Biochemist: The target is a LytR/AlgR family response regulator transcription factor from Coprobacillaceae.

Target sequence: MLLKDIFYMERKLRTTFIVTPTHTYSTSEKLEDLLKRLGETFAMPHRSYIINLKMVQEITKDSALLVDGTSIPISRSYYKTLKDQINNLIP

Starting nanobody sequence: QVQLQESGGGLVQPGGSLRLSCAASGFTFSDSAMSWVRQAPGEGREWVSTISARRGNPYYADSVKGRFTIARDNVKNTLYLLMDSLKSDDTAVYYCARFVPSRPNFYYWGQGTQVTVSS

Structure prediction before any mutation:
């Protein structure tokens, strides 16, 4: 599995689902632990999600639209940090 | 019923070019993001490129960026992959894919077209 090709991760109960362009994997690892091992191109827009910033098509105040059409919620407290992270990736 | 049919594969020398096509039916093509995914012998499936719905913003894997171009024709319901500067590492079966972001997520695949890059 190539970590850089992930669309997003979603935490449901005690399972984290890792959604990629080719398959959906699962793990018991928590999002915070996974984020530590992921690069700067990944971010948490919401306590239950990690997204791949390279796969983001559009950001609004309350959602991130990914290239595959998936809409991920953005909580208000995460919005400013997420926007700063996106700006740091654009040269 | 969703149908995806790839064509345009073949044998090509390193540095050569190919254009792959994928005819799509059974869904509203313009409303779907579409992807190319490849599988080399003995390997897992590797994402190549995705183009978003409608106007189509392209996204590429690092291994093909600058060499491949994904495009869509929403009138002809056709997805394209223009491959330039081909390398032996690009040898694979190339699949057209539609990802449905639902619960659970669904992946629809074509039958694939073989691309072989050899000297």
């Amino acid at each position: 599995m190539l970590l850089k090709d992930i669309f997003y991760m979603e935490r449901k109960l005690r399972t984290t689902f890792i959604v990629t362009p080719t398959h959906t994997y699962s793990t018991s690892e928590k999002l915070e632990d996974l984020l530590k091992r992921l690069g700067e191109t990944f971010a948490m827009p919401h306590r239950s999600y990690i997204i791949n910033l390279k796969m983001v098509q559009e950001i609004t105040k309350d959602s991130a639209l990914l290239v595959d059409g998936t809409s991920i919620p953005i909580s208000r407290s995460y919005y400013k940090t997420l926007k700063d992270q996106i700006n740091n990736l654009i040269p | 019923q969703v149908q995806l049919q790839e064509s345009g594969g073949g044998l090509v020398q390193p540095g050569g070019s190919l254009r792959l096509s994928c005819a799509a039916s059974g869904f509203t093509f313009s409303d779907s993001a579409m992807s190319w995914v490849r599988q080399a012998p003995g390997e897992g499936r590797e994402w190549v490129s995705t183009i978003s719905a409608r106007r189509g913003n392209p996204y590429y894997a690092d291994s093909v960026k600058g060499r491949f171009t994904i495009a869509r024709d929403n009138v002809k319901n056709t997805l394209y992959l223009l491959m330039d500067s081909l390398k032996s590492d690009d040898t694979a079966v190339y699949y057209c894919a539609r990802f449905v972001p639902s619960r659970p997520n669904f992946y629809y695949w074509g039958q694939g077209t073989q691309v072989t890059v050899s000297s």

Structural biologist: Every structure here is predicted, and every binding outcome is computed from those structures rather than measured.

Biochemist: Numbering each chain sequentially, what does Y107K in the binder's CDR3 do?

Structural biologist: It scores below the starting design. Tyr107 hydrogen-bonds to the backbone of target Thr20 and rests against Pro21 and Thr22, while the lysine mutant cannot be placed reliably. A flexible, charged chain probably cannot replace the ring against that loop.

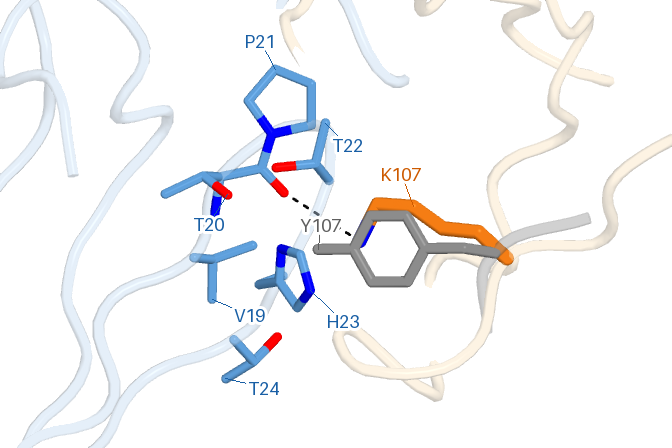
Y107K beside target Thr20, Pro21 and Thr22, with the old side chain gray, the new one orange and target residues blue. Dashes in these pictures mark polar contacts in a single prediction; a bond that most other predictions lack is treated as absent in the text.

Biochemist: What about N105I, also in CDR3?

Structural biologist: Computed binding goes down. Asn105 only grazes target Tyr8, Val19 and Thr24, and the mutant's placement is uncertain, so the contacts don't explain the loss.

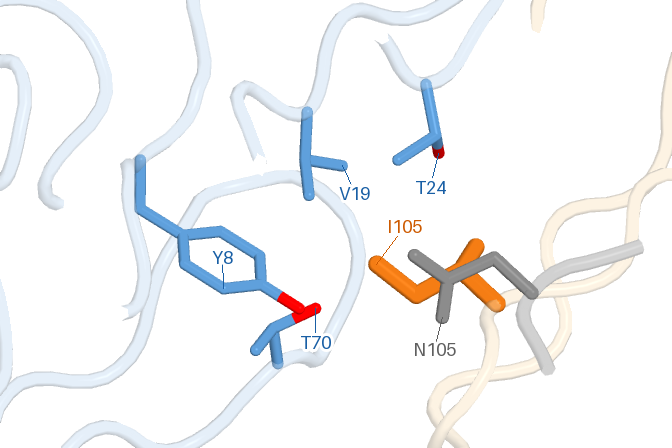
N105I near target Tyr8, Val19 and Thr24.

Biochemist: And P101N in the same loop?

Structural biologist: That comes out behind in the prediction. Pro101 lies against target Gly69 and Thr70, and asparagine yields no dependable model. Proline's rigid ring may help shape CDR3 to that strand.

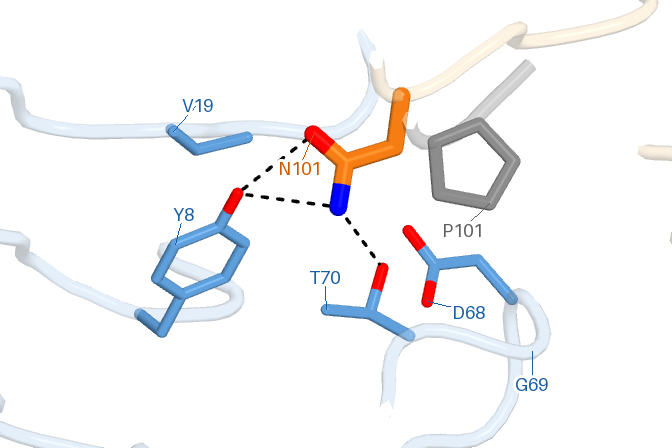
P101N near target Asp68, Gly69 and Thr70.

Biochemist: How does F99L in CDR3 fare?

Structural biologist: It scores above the starting design and becomes the current lead. Phe99 contacts target Asp68, whereas Leu99 meets target Phe7. The smaller aliphatic side chain seems to find a more suitable, hydrophobic partner.

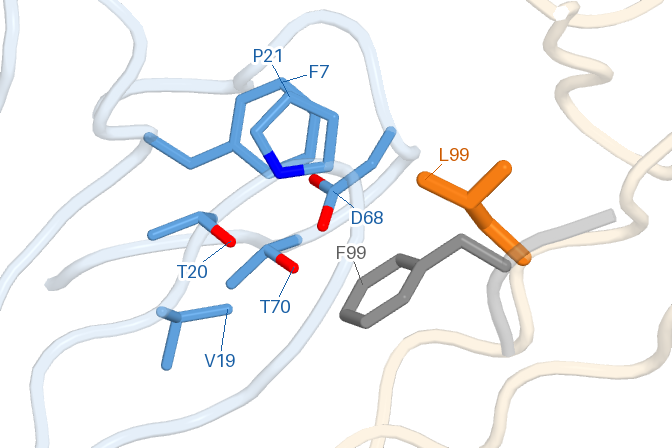
F99L near target Phe7 and Asp68.

Biochemist: With Leu99 carried forward, what does S52Y in CDR2 do?

Structural biologist: Computed binding goes down sharply. Ser52 sits just within reach of target Gln57 and Val67, and the tyrosine mutant has no trustworthy bound arrangement. There may be too little room for a ring.

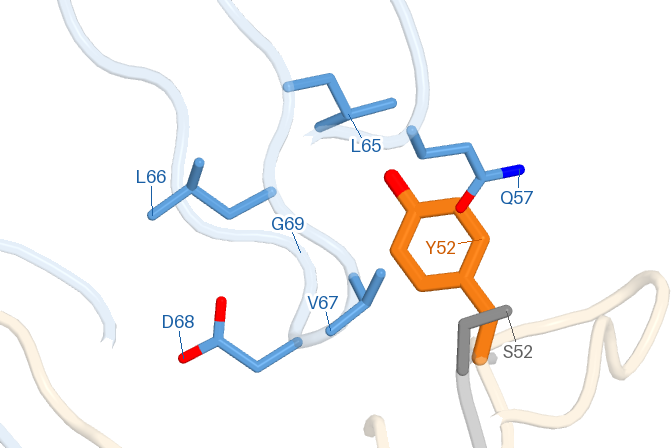
S52Y near target Gln57 and Val67.

Biochemist: Back in CDR3, what about L99D?

Structural biologist: It is computed to be strongly unfavorable. Leu99 touches target Phe7, while the aspartate's position is unresolved. A carboxylate is presumably a poor partner for that ring, and nearby target Asp68 could repel it.

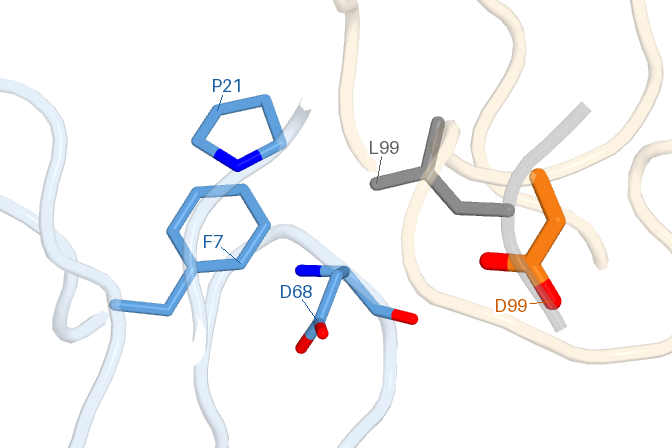
L99D near target Phe7, Pro21 and Asp68.

Biochemist: And S52D?

Structural biologist: It scores far below the current lead. Serine's light contact with target Gln57 and Val67 gives way to an uncertain complex. Aspartate is much smaller than tyrosine, so even modest extra bulk, or charge beside the valine, may be costly.

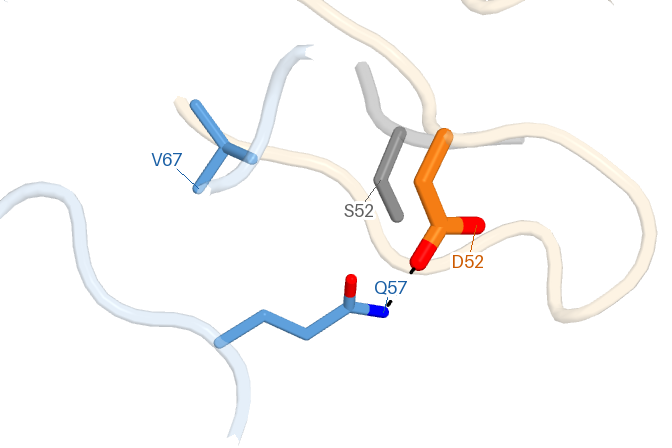
S52D beside target Gln57 and Val67.

Biochemist: What happens with P101A?

Structural biologist: The mutant is inferior by the score. Ala101 keeps proline's contact with target Thr70 but loses Gly69. That suggests the ring supplies useful surface, and perhaps backbone restraint too.

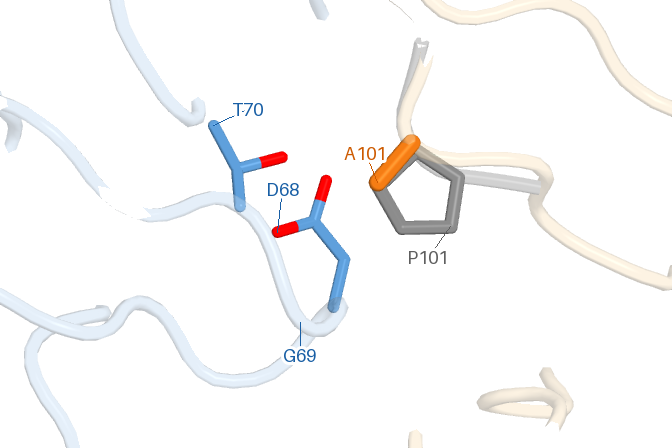
P101A beside target Gly69 and Thr70.

Biochemist: How about S52I?

Structural biologist: It comes out far behind in the prediction. Serine brushes target Gln57 and Val67, but the isoleucine mutant cannot be positioned with confidence. Although valine is a natural hydrophobic partner, a branched side chain may crowd it here.

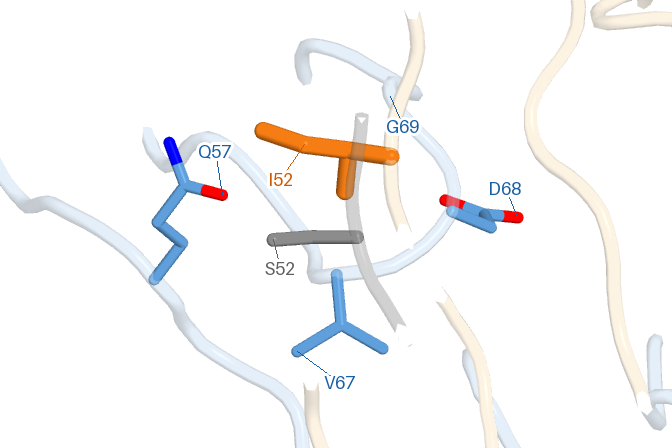
S52I near target Gln57 and Val67.

Biochemist: What does Y59V in CDR2 do?

Structural biologist: Computed binding goes up greatly, making this the current lead. Tyr59 leans on target Val67, while Val59 contacts both Met55 and Val67. A compact nonpolar side chain appears to fit that hydrophobic patch better. The binder's framework Asp62 also gains a salt bridge to target Lys54.

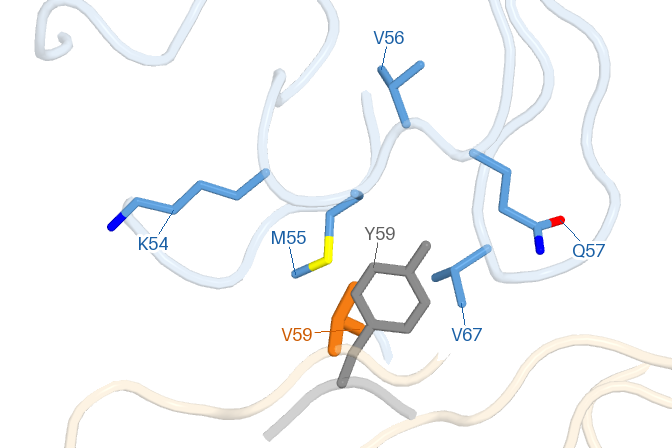
Y59V near target Lys54, Met55 and Val67.

Biochemist: With Leu99 and Val59 in place, what about S52L?

Structural biologist: It is far inferior by the score. In the current lead, Ser52 hydrogen-bonds to target Gln57 and sits against Val67. The leucine mutant gives no reliable geometry, but its side chain cannot make that bond and probably needs too much space.

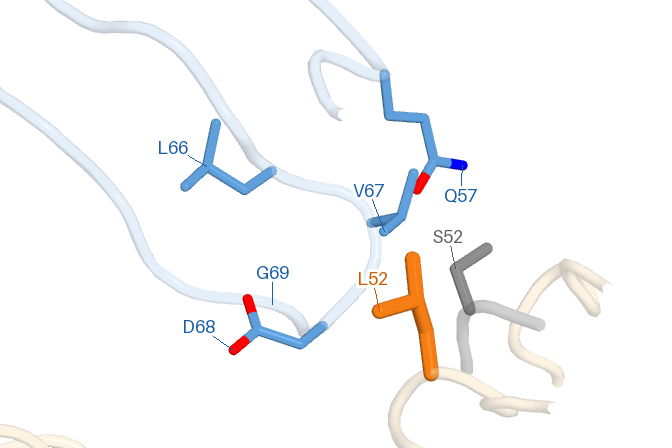
S52L near target Gln57 and Val67.

Biochemist: And V59W?

Structural biologist: That scores far below the current lead. Trp59 retains valine's contacts with target Met55 and Val67 and adds a hydrogen bond to the backbone of Lys54, so the contacts alone don't explain it. With tyrosine also trailing valine, I infer that large aromatics fit this patch poorly.

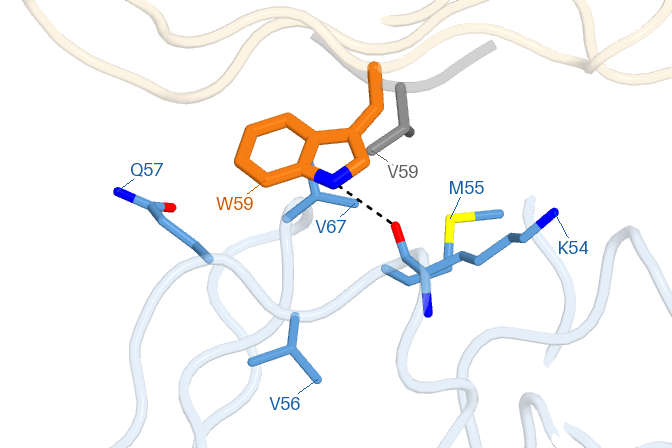
V59W near target Lys54, Met55 and Val67.

Biochemist: How does P101R compare?

Structural biologist: It is computed to be unfavorable. Pro101 now lies against target Asp68 and Gly69, whereas Arg101 reaches target Tyr8 instead. The new contact apparently fails to make up for proline's close fit.

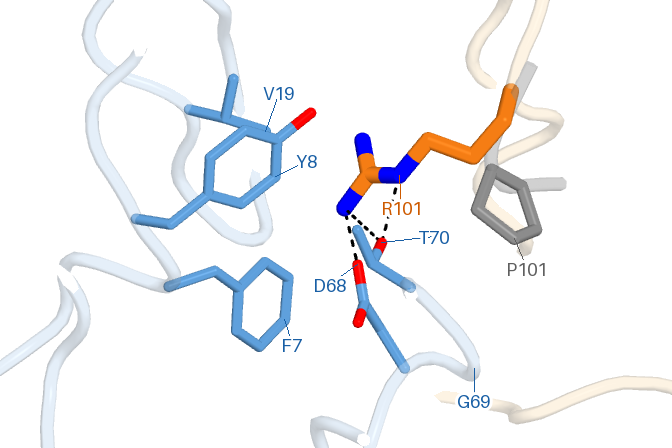
P101R near target Tyr8, Asp68 and Gly69.

Biochemist: What about N57S in the binder's CDR2?

Structural biologist: It scores about level with the current lead and isn't kept. Asparagine and serine both just skim target Gln57 and Val67. The salt bridge from binder Asp62 to target Lys54 disappears, which suggests that it contributes little.

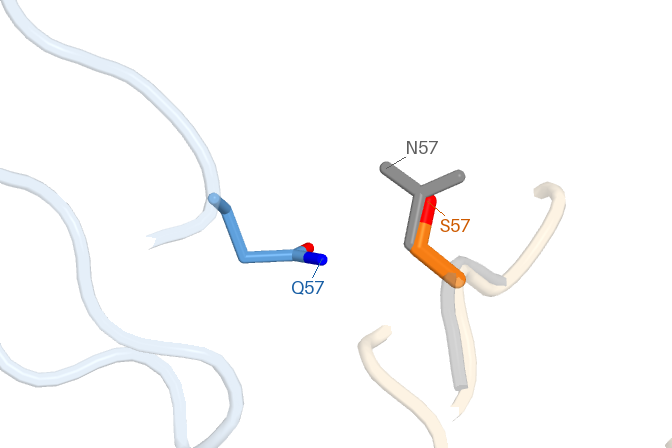
Binder mutation N57S beside target Gln57.

Biochemist: And P101K?

Structural biologist: Computed binding goes down. Proline's contacts with target Asp68 and Gly69 give way to glancing ones with Asp68 and Thr70. Binder Tyr107 gains hydrogen bonds to the target's His23 backbone and to Thr24, apparently without compensating. Neither lysine nor arginine forms a salt bridge with target Asp68.

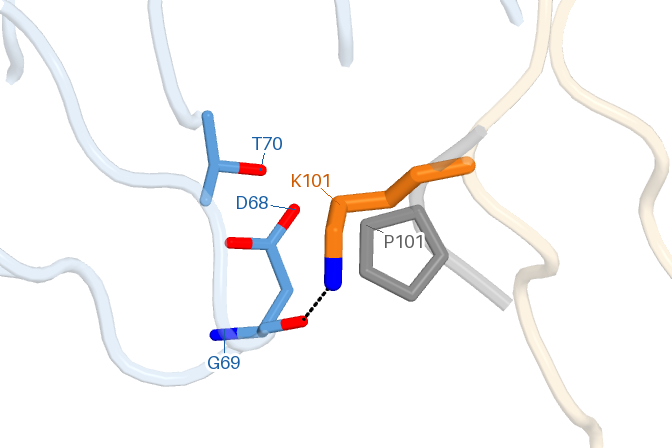
P101K near target Asp68, Gly69 and Thr70.

Biochemist: What does N57T do?

Structural biologist: Computed binding is essentially unchanged, so the binder keeps Asn57. Threonine makes firmer contact with target Val67, where asparagine only brushes Val67 and Gln57. This position seems tolerant of small polar residues.

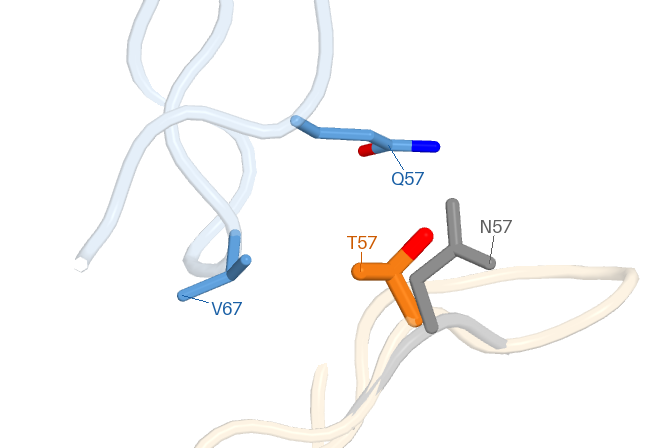
Binder mutation N57T beside target Gln57 and Val67.

Biochemist: How does N105P in CDR3 fare?

Structural biologist: It comes out ahead in the prediction and joins Leu99 and Val59 in the current lead. Both side chains make only faint contact with target Val19 and Thr24, which leaves the gain unexplained. Since isoleucine scores below asparagine, proline's backbone restraint is a likelier cause than hydrophobicity.

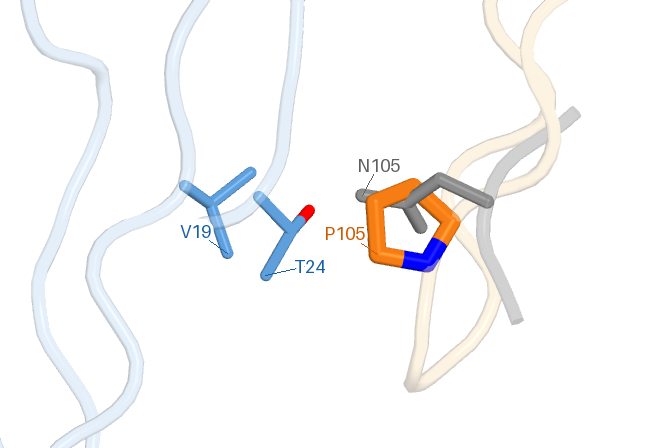
N105P near target Val19 and Thr24.

Biochemist: On that background, what about S52E?

Structural biologist: It scores below the current lead. Glu52 still touches target Gln57 but loses serine's hydrogen bond to it, along with the Val67 contact. Those losses may account for the drop, though not for why it is milder than with aspartate.

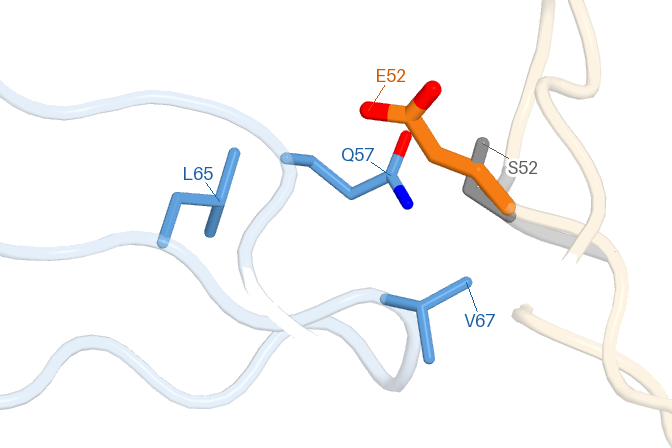
S52E near target Gln57, Leu65 and Val67.

Biochemist: And S52K?

Structural biologist: Computed binding goes down steeply. Serine hydrogen-bonds to target Gln57 and nestles against Val67, while the lysine complex is too uncertain to interpret. As with the other replacements, a larger side chain probably disturbs that close approach.

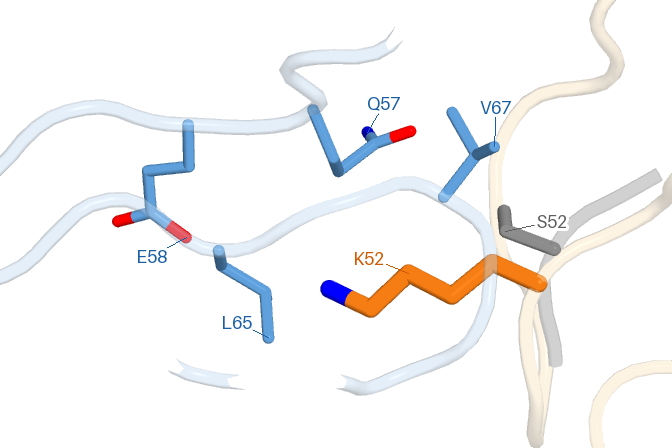
S52K near target Gln57, Glu58 and Val67.

Biochemist: Which design is best overall?

Structural biologist: The one carrying F99L, Y59V and N105P. It scores far above the starting design, and its interface is predicted with confidence.

Final sequence: QVQLQESGGGLVQPGGSLRLSCAASGFTFSDSAMSWVRQAPGEGREWVSTISARRGNPVYADSVKGRFTIARDNVKNTLYLLMDSLKSDDTAVYYCARLVPSRPPFYYWGQGTQVTVSS

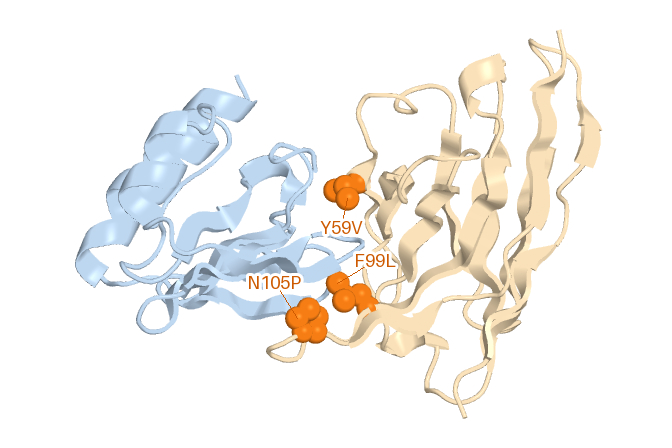
The whole final complex, with the target pale blue, the binder pale orange and the side chains from Y59V, F99L and N105P as orange spheres.

Biochemist: So what does this target want from a binder?

Structural biologist: The predictions favor aliphatic side chains at two spots: Val59 against target Met55 and Val67, and Leu99 against target Phe7 and Asp68. They favor a small hydrogen-bonding serine at binder position 52, facing target Gln57. In CDR3 they prefer proline both at 101, against target Gly69 and Thr70, and at 105, where it may set the loop's shape. Tyr107 supplies a ring and hydrogen bonds along the target stretch from Thr20 to Thr24.

The modelled interface also uses positions these mutants don't test. Framework Trp47 meets target Asp5, Pro21 and Met55, binder Val37 and Trp109 meet target Thr22, and binder Asp62 forms a salt bridge with target Lys4.

On the binder, the predictions argue against larger residues at 52, large aromatics at 59, aspartate at 99, replacing Pro101, isoleucine at 105 and lysine at 107. Binder position 57 is more forgiving, with asparagine, serine and threonine scoring about alike.